# Redesigning a minibinder for a DUF465 protein

The target is a DUF465 domain-containing protein from Gammaproteobacteria, and the sequence here may be just one domain of it. Its binding site spans helices and a connecting loop, where acidic and basic side chains mingle with hydrophobic ones.

Target sequence: MGITSHELHKEFPEYKDRIEELKANDMKFSEKLTRYSELDQEIEGLEQRGGPISDDKMHRLKAWRAQLKDELYQTLTNGK

Starting 88-residue minibinder: SPLEEFEAAARRYKEEARRRGLEEDVARVEDLIAAVRAGDLDAAKRAMDRIIEEGSEESQSPEEEEGDLLLSLVEAFLTFLARARAAQ

A model of the two together, with the target as the first chain:
Amino acid sequence: MGITSHELHKEFPEYKDRIEELKANDMKFSEKLTRYSELDQEIEGLEQRGGPISDDKMHRLKAWRAQLKDELYQTLTNGK
Amino acid sequence: SPLEEFEAAARRYKEEARRRGLEEDVARVEDLIAAVRAGDLDAAKRAMDRIIEEGSEESQSPEEEEGDLLLSLVEAFLTFLARARAAQ
Repeated sequence: MGITSHELHKEFPEYKDRIEELKANDMKFSEKLTRYSELDQEIEGLEQRGGPISDDKMHRLKAWRAQLKDELYQTLTNGK
Repeated sequence: SPLEEFEAAARRYKEEARRRGLEEDVARVEDLIAAVRAGDLDAAKRAMDRIIEEGSEESQSPEEEEGDLLLSLVEAFLTFLARARAAQ
């Protein structure tokens, strides 16, 4: 648990109950949420260390995180 | 299994690096594989971070069918690591 975590329920508080429902009942959603959380923690760790990662690699990781978040959001809204 | 998915992703990354003549990238992923097989999860995490930080940019070609090989390896490794740590 990190202070700067991009937890999905904090990003979409109006969908809190829907997120819990999907975590329990939709294996694809649950798997993708886990991947999002793990990637988010890796990115936060890399930023905290301030290591020599290139801007391009950081951008690619952050783009992947954003793509996972968008896909999760699409499921929350049924593709609306 | 997470281990099998990690090994597949690592093999694909290594084979592409070898095909491109990127000898240091091959050595880095071999170090990662060895640490995973030894069960040394802290060493494995350090090896994965070195690949992310020091690896060549060429593994991110947009023309690859599997997409970004580095990101696929990172995702598979992080899933494996999370499962392995929960089992300890």

All structures and binding effects described here are computed, not measured. Each design is compared with its parent sequence, the best so far, and its replacements carry forward only if predicted binding improves. Residues belong to the binder unless marked as the target's.

## p.Lys45Glu

Predicted binding by the p.Lys45Glu variant falls far behind that of the parent sequence. Lys45, in helix 3, forms a salt bridge with target Glu42, whereas the variant cannot be docked reliably. Reversing the charge probably turns attraction into repulsion.

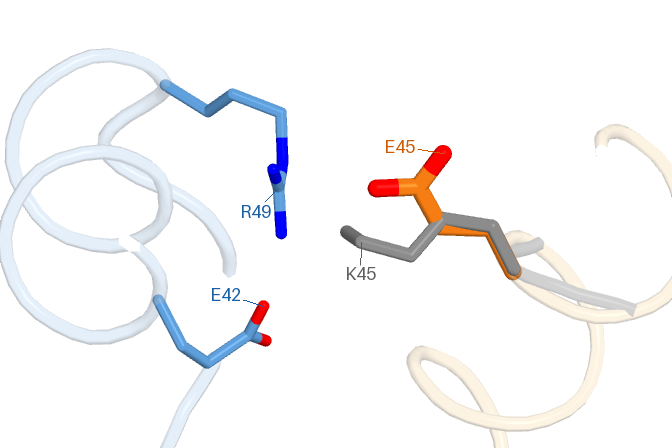
p.Lys45Glu overlaid on the parent pose, with the old side chain gray, the new one orange, and target Glu42 and Arg49 blue. The close-ups each come from a single predicted structure, whose polar contacts are dashed; the text counts only contacts that most of the models share.

## p.Glu53Ile/p.Gln60Ala

The model suggests that p.Glu53Ile/p.Gln60Ala leaves affinity about where it was. In helix 3, position 53 trades a salt bridge with target Arg49 for packing against target Leu46, while still touching target Pro52. Loop residue 60 loses a faint contact with target Arg60. The gains and losses may cancel.

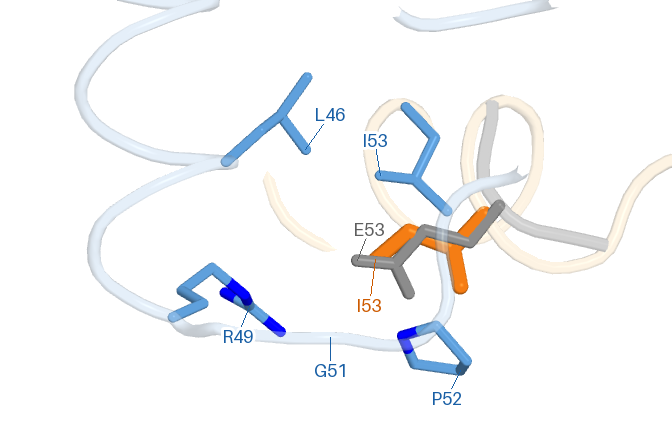
p.Glu53Ile beside target Leu46, Arg49 and Pro52.

## p.Asp68Pro/p.Glu75Ser/p.Thr79Ser/p.Ala82Ser

The combination p.Asp68Pro/p.Glu75Ser/p.Thr79Ser/p.Ala82Ser in the binder is predicted to weaken binding. In the parent, loop residue Asp68 pairs with target Arg60, while Glu75 in helix 4 pairs with target Arg35 and rests on target Trp64. Thr79 and Ala82 make little or no contact. No dependable complex emerges, plausibly because both acids are gone.

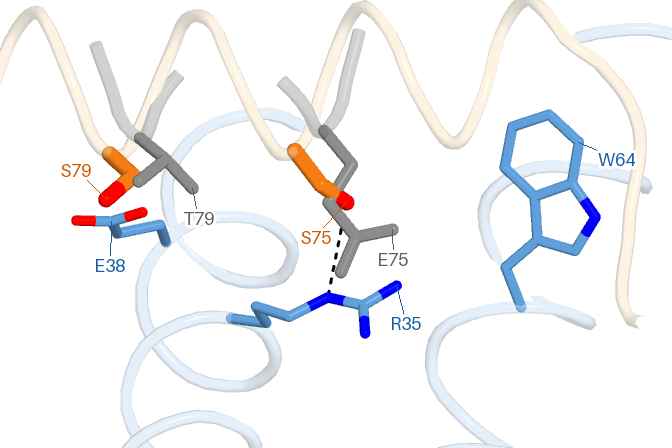
p.Glu75Ser/p.Thr79Ser with target Arg35, Glu38 and Trp64.

## p.Gly55Ala/p.Gln60Leu/p.Glu66Lys/p.Leu70Ala

Modelled binding by p.Gly55Ala/p.Gln60Leu/p.Glu66Lys/p.Leu70Ala trails the parent sequence by a wide margin. The parent holds target Lys57 through a backbone hydrogen bond from loop residue Gly55 and packing from Leu70 in helix 4, while Gln60 and Glu66 hardly participate. Disturbing that grip may explain why the variant's placement is uncertain.

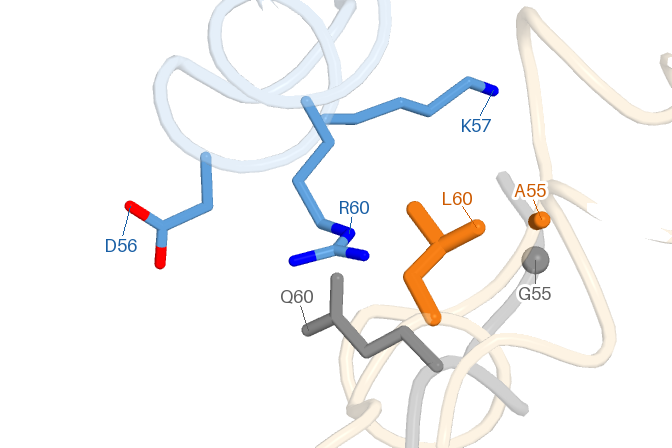
p.Gly55Ala/p.Gln60Leu near target Asp56, Lys57 and Arg60.

## p.Glu57Asp/p.Thr79Lys

According to the model, p.Glu57Asp/p.Thr79Lys leaves affinity roughly unchanged. Loop residue Glu57 hydrogen-bonds to target Ser54 and leans on target Lys57, but the shorter aspartate only grazes them. Lys79, in helix 4, brushes target Glu31 and Arg35. Less repulsion from target Asp56 might offset the lost contacts.

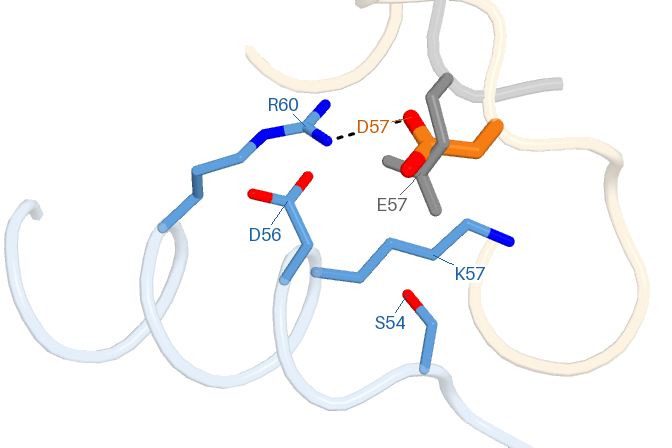
p.Glu57Asp with target Ser54, Asp56, Lys57 and Arg60.

## p.Gly55Pro/p.Glu57Met

The double loop replacement p.Gly55Pro/p.Glu57Met is expected to weaken binding. The original residues hydrogen-bond to target Lys57 and Ser54, respectively, and the variant finds no convincing bound position. Proline may distort the backbone where glycine was flexible, and methionine lacks glutamate's carboxylate.

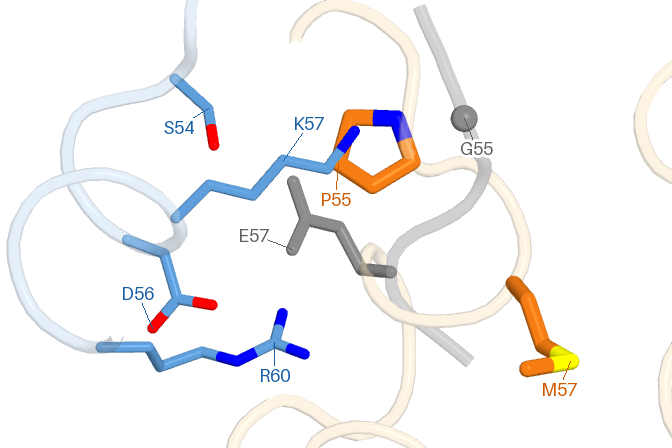
p.Gly55Pro/p.Glu57Met on the parent pose, near target Ser54, Asp56 and Lys57.

## p.Leu71Lys

Computed binding by the p.Leu71Lys variant resembles that of the parent sequence. Leu71, in helix 4, sits against target Arg60 and Leu61, whereas lysine lies against target Trp64. Its long hydrocarbon stem may supply comparable packing.

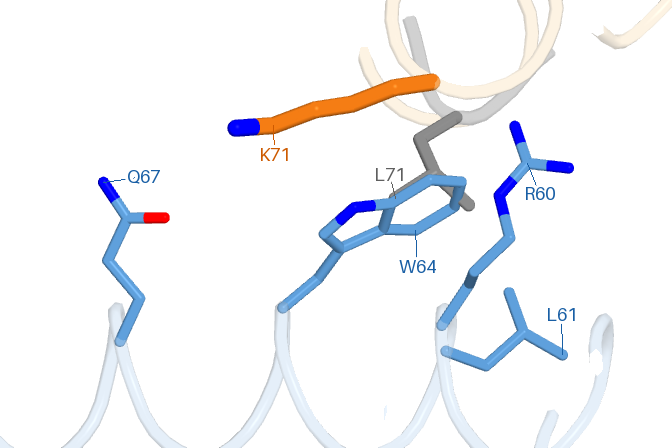
p.Leu71Lys among target Arg60, Leu61 and Trp64.

## p.Glu57Asp/p.Leu78Lys

The model puts affinity far lower after p.Glu57Asp/p.Leu78Lys. Leu78, in helix 4, nestles against target Glu38 and Leu39, but the variant's contacts cannot be assigned reliably. Since p.Glu57Asp is tolerated in an earlier pairing, suspicion falls on Lys78, which would put a charge beside a hydrophobic target side chain.

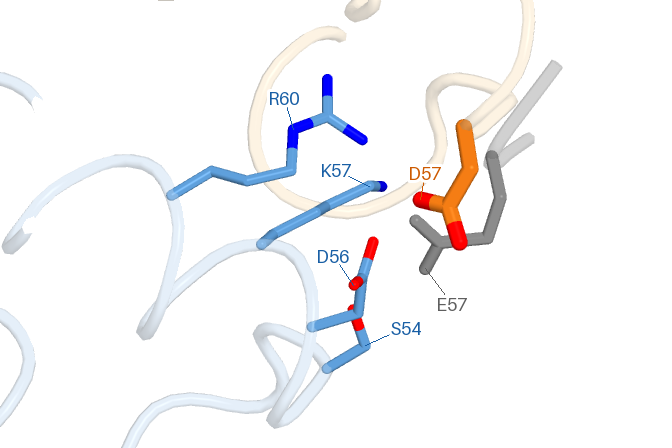
p.Glu57Asp near target Ser54, Asp56, Lys57 and Arg60.

## p.Glu16Arg/p.Val26Ile/p.Asp68Pro/p.Ala82Ser

The scattered replacements p.Glu16Arg/p.Val26Ile/p.Asp68Pro/p.Ala82Ser sharply weaken predicted binding. Glu16 and Val26, in helices 1 and 2, make no lasting target contact, and Ala82 only skims target Glu38. Losing the Asp68 salt bridge to target Arg60 could explain the unsettled docking, though effects on the binder's fold are also possible.

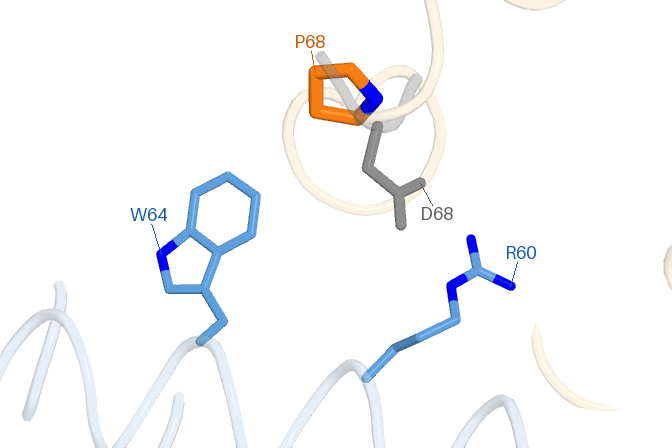
p.Asp68Pro on the parent pose, with target Arg60 and Trp64.

## p.Ala82Pro

Predicted binding by the p.Ala82Pro variant surpasses that of the parent sequence, so it becomes the new parent. In helix 4, alanine's glancing contact with target Glu38 becomes steady packing. Proline usually strains a helix, but near the chain's end the added contact may outweigh that cost.

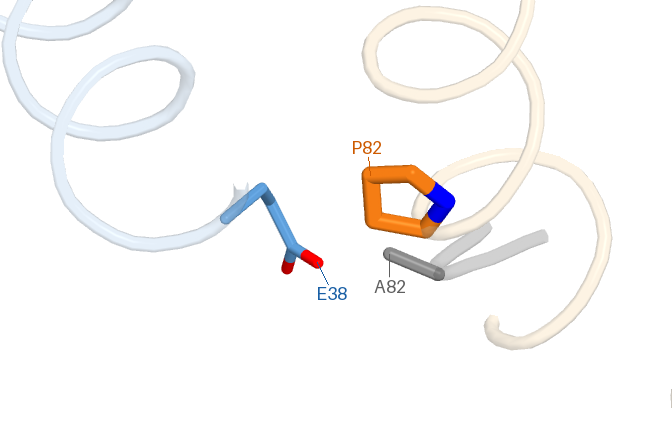
p.Ala82Pro beside target Glu38.

## p.Glu57Lys/p.Glu75Gln/p.Leu78Asn/p.Thr79Trp

The model suggests that p.Glu57Lys/p.Glu75Gln/p.Leu78Asn/p.Thr79Trp leaves affinity much lower than before. In this parent, Glu57 and Glu75 pair with target Arg60 and Arg35, respectively. The design removes both acids, makes position 78 polar beside target Leu39 and adds bulk at 79. Any of these could account for its lack of a clear binding mode.

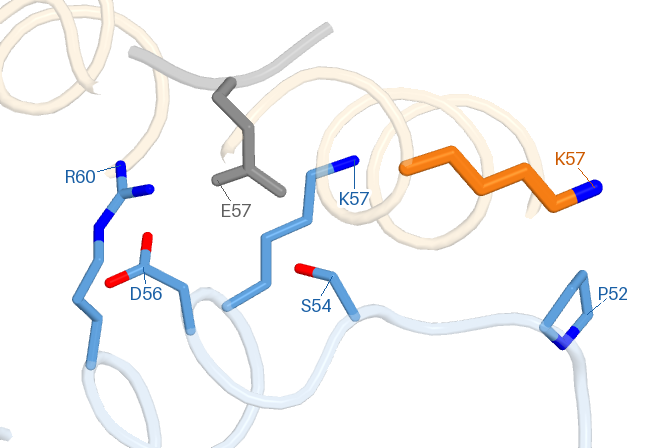
p.Glu57Lys on the parent pose, near target Ser54, Asp56, Lys57 and Arg60.

## p.Glu54Asp/p.Val74Phe

The paired replacement p.Glu54Asp/p.Val74Phe is predicted to weaken binding. Position 54, in helix 3, stays marginal. In helix 4, Val74 touches only target Trp64, while phenylalanine also reaches target Leu39, Glu42 and Leu61. New loop contacts appear, but Asp49 loses its salt bridge to target Arg49. The larger ring may shift the interface at a net cost.

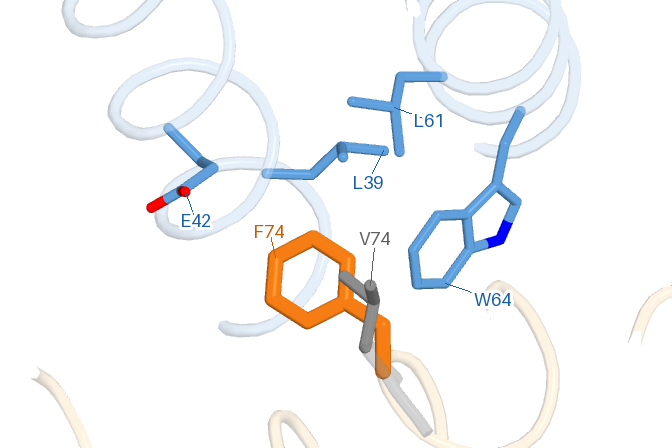
p.Val74Phe among target Leu39, Glu42, Leu61 and Trp64.

## p.Glu65Asp

Modelled binding by p.Glu65Asp is close to that of the parent sequence. Neither acid makes a persistent target contact from this loop position, so shortening the side chain probably matters little.

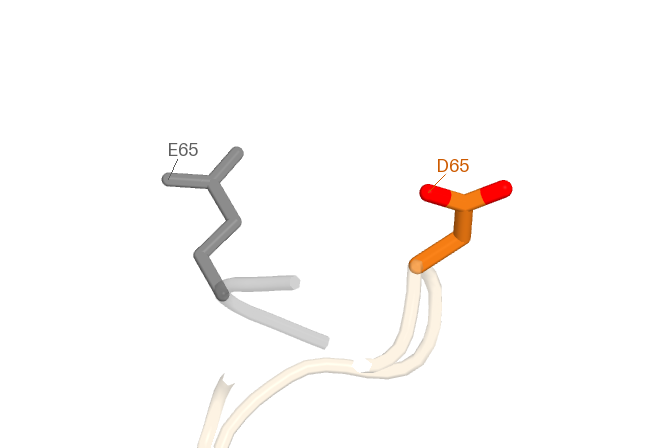
p.Glu65Asp with the parent overlaid on the new pose and no target residue near enough to draw.

## p.Lys45Trp

The model indicates that p.Lys45Trp leaves affinity far lower. Lys45 pairs with target Glu42 despite the nearby positive charge of target Arg49, and the tryptophan variant yields no trustworthy complex. Both this and the glutamate replacement remove the positive charge, suggesting that the salt bridge matters.

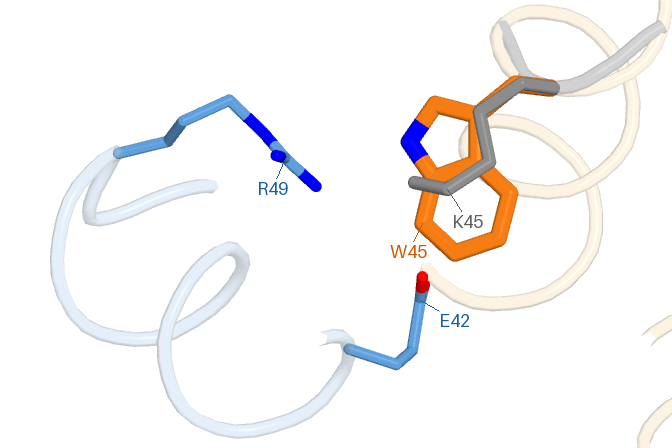
p.Lys45Trp on the parent pose, with target Glu42 and Arg49.

## p.Gln60Ala/p.Leu70Trp

The double replacement p.Gln60Ala/p.Leu70Trp strengthens predicted binding and is carried forward. Tryptophan keeps leucine's contact with target Lys57 and extends to target Leu61, while position 60 stays disengaged. Thr79 gains a hydrogen bond to target Arg35, although Leu71 and Val74 lose some packing. The broad indole ring is the likelier contributor, but it is not tested alone.

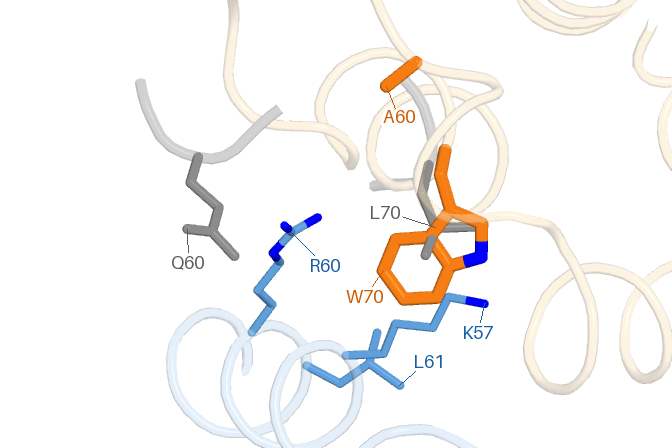
p.Gln60Ala/p.Leu70Trp with target Lys57, Arg60 and Leu61.

## p.Leu22Asn/p.Ala60Leu/p.Trp70Ala/p.Glu75Ala

Computed binding by p.Leu22Asn/p.Ala60Leu/p.Trp70Ala/p.Glu75Ala lags far behind the parent sequence. Loop residues 22 and 60 have no stable target contacts to lose, but Trp70 covers target Lys57 and Leu61, and Glu75 engages target Arg35 and Trp64. Trimming both to alanine may be why the variant has no well-defined placement.

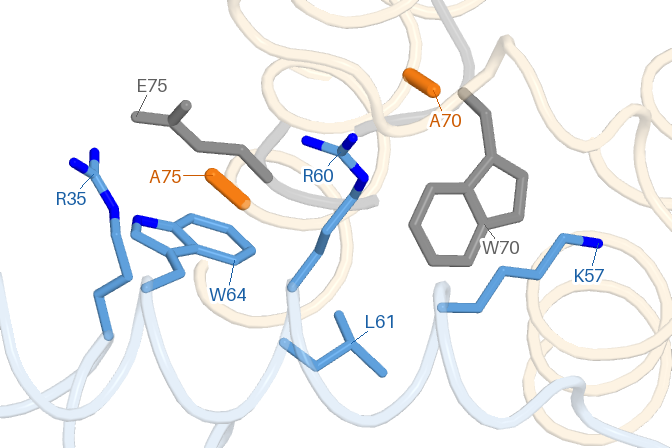
p.Trp70Ala/p.Glu75Ala with target Arg35, Lys57, Leu61 and Trp64.

## p.Glu7Leu/p.Ala8Arg/p.Glu30Asp/p.Ser61Ala

The model suggests that p.Glu7Leu/p.Ala8Arg/p.Glu30Asp/p.Ser61Ala leaves affinity higher than before, and all four join the parent sequence. Positions 7, 8 and 30, in helices 1 and 2, remain outside the interface, and loop residue 61 now just grazes target Arg60. Glu57 gains a salt bridge with target Lys57 and Pro62 settles against target Arg60, while Thr79 loses its hydrogen bond. A loop adjustment is plausible, but the contacts do not reveal which replacement helps.

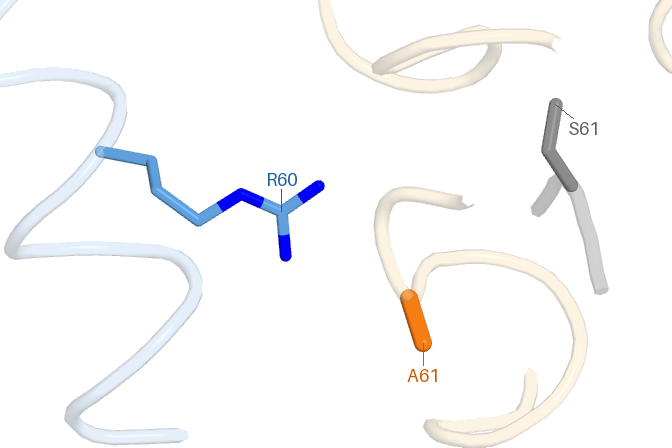
p.Ser61Ala near target Arg60, with the parent overlaid on the new pose.

## p.Ile52Val

The conservative replacement p.Ile52Val is expected to weaken binding. In helix 3, valine retains the packing against target Leu46 and the backbone hydrogen bond to target Lys57, but no longer reaches target Glu42. Isoleucine's extra carbon apparently fills useful space.

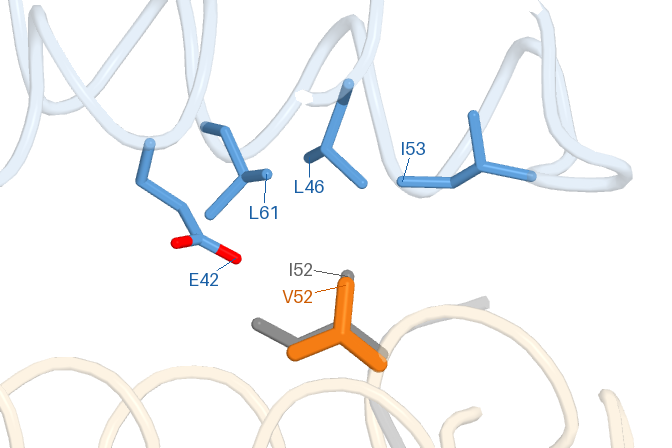
p.Ile52Val among target Glu42, Leu46, Ile53 and Leu61.

## The resulting binder

The best design overall carries p.Glu7Leu/p.Ala8Arg/p.Glu30Asp/p.Gln60Ala/p.Ser61Ala/p.Leu70Trp/p.Ala82Pro. Its predicted binding is far better than the starting design's, and its interface is modelled with moderate confidence.

Final sequence: SPLEEFLRAARRYKEEARRRGLEEDVARVDDLIAAVRAGDLDAAKRAMDRIIEEGSEESAAPEEEEGDLWLSLVEAFLTFLPRARAAQ

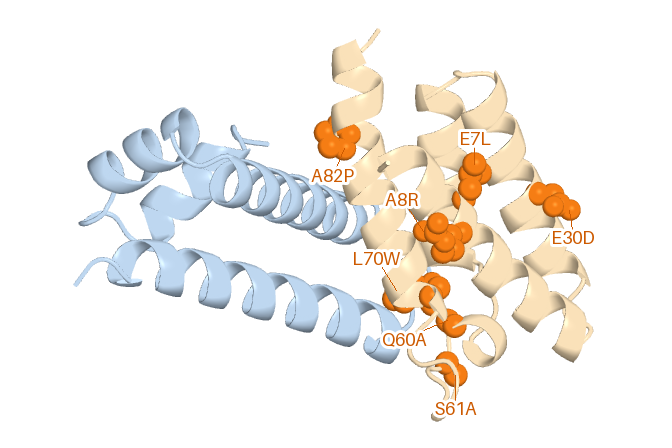
The final complex, with the target pale blue, the binder pale orange and side chains that differ from the start as orange spheres.

## What this target wants from a binder

The predictions favor hydrophobic packing flanked by complementary charges. The clearest evidence comes from single replacements: a positive Lys45 facing target Glu42, isoleucine over valine at 52 against target Glu42 and Leu46, and proline over alanine at 82 against target Glu38.

With less certainty, the combined replacements point to a large aromatic at 70 over target Lys57 and Leu61, a nonpolar Leu78 by target Leu39, and acids at 68 and 75 for target Arg60 and Arg35. Keeping Asp49 paired with target Arg49 and a flexible Gly55 beside target Lys57 also appears useful. Positions 53, 57, 65 and 71 tolerate some change.

The predictions argue against stripping the charges at 45, 68 and 75, shrinking the side chains at 52 and 70, or making 78 polar. Extra bulk, as at 74, also calls for care, since more contacts need not mean stronger predicted binding.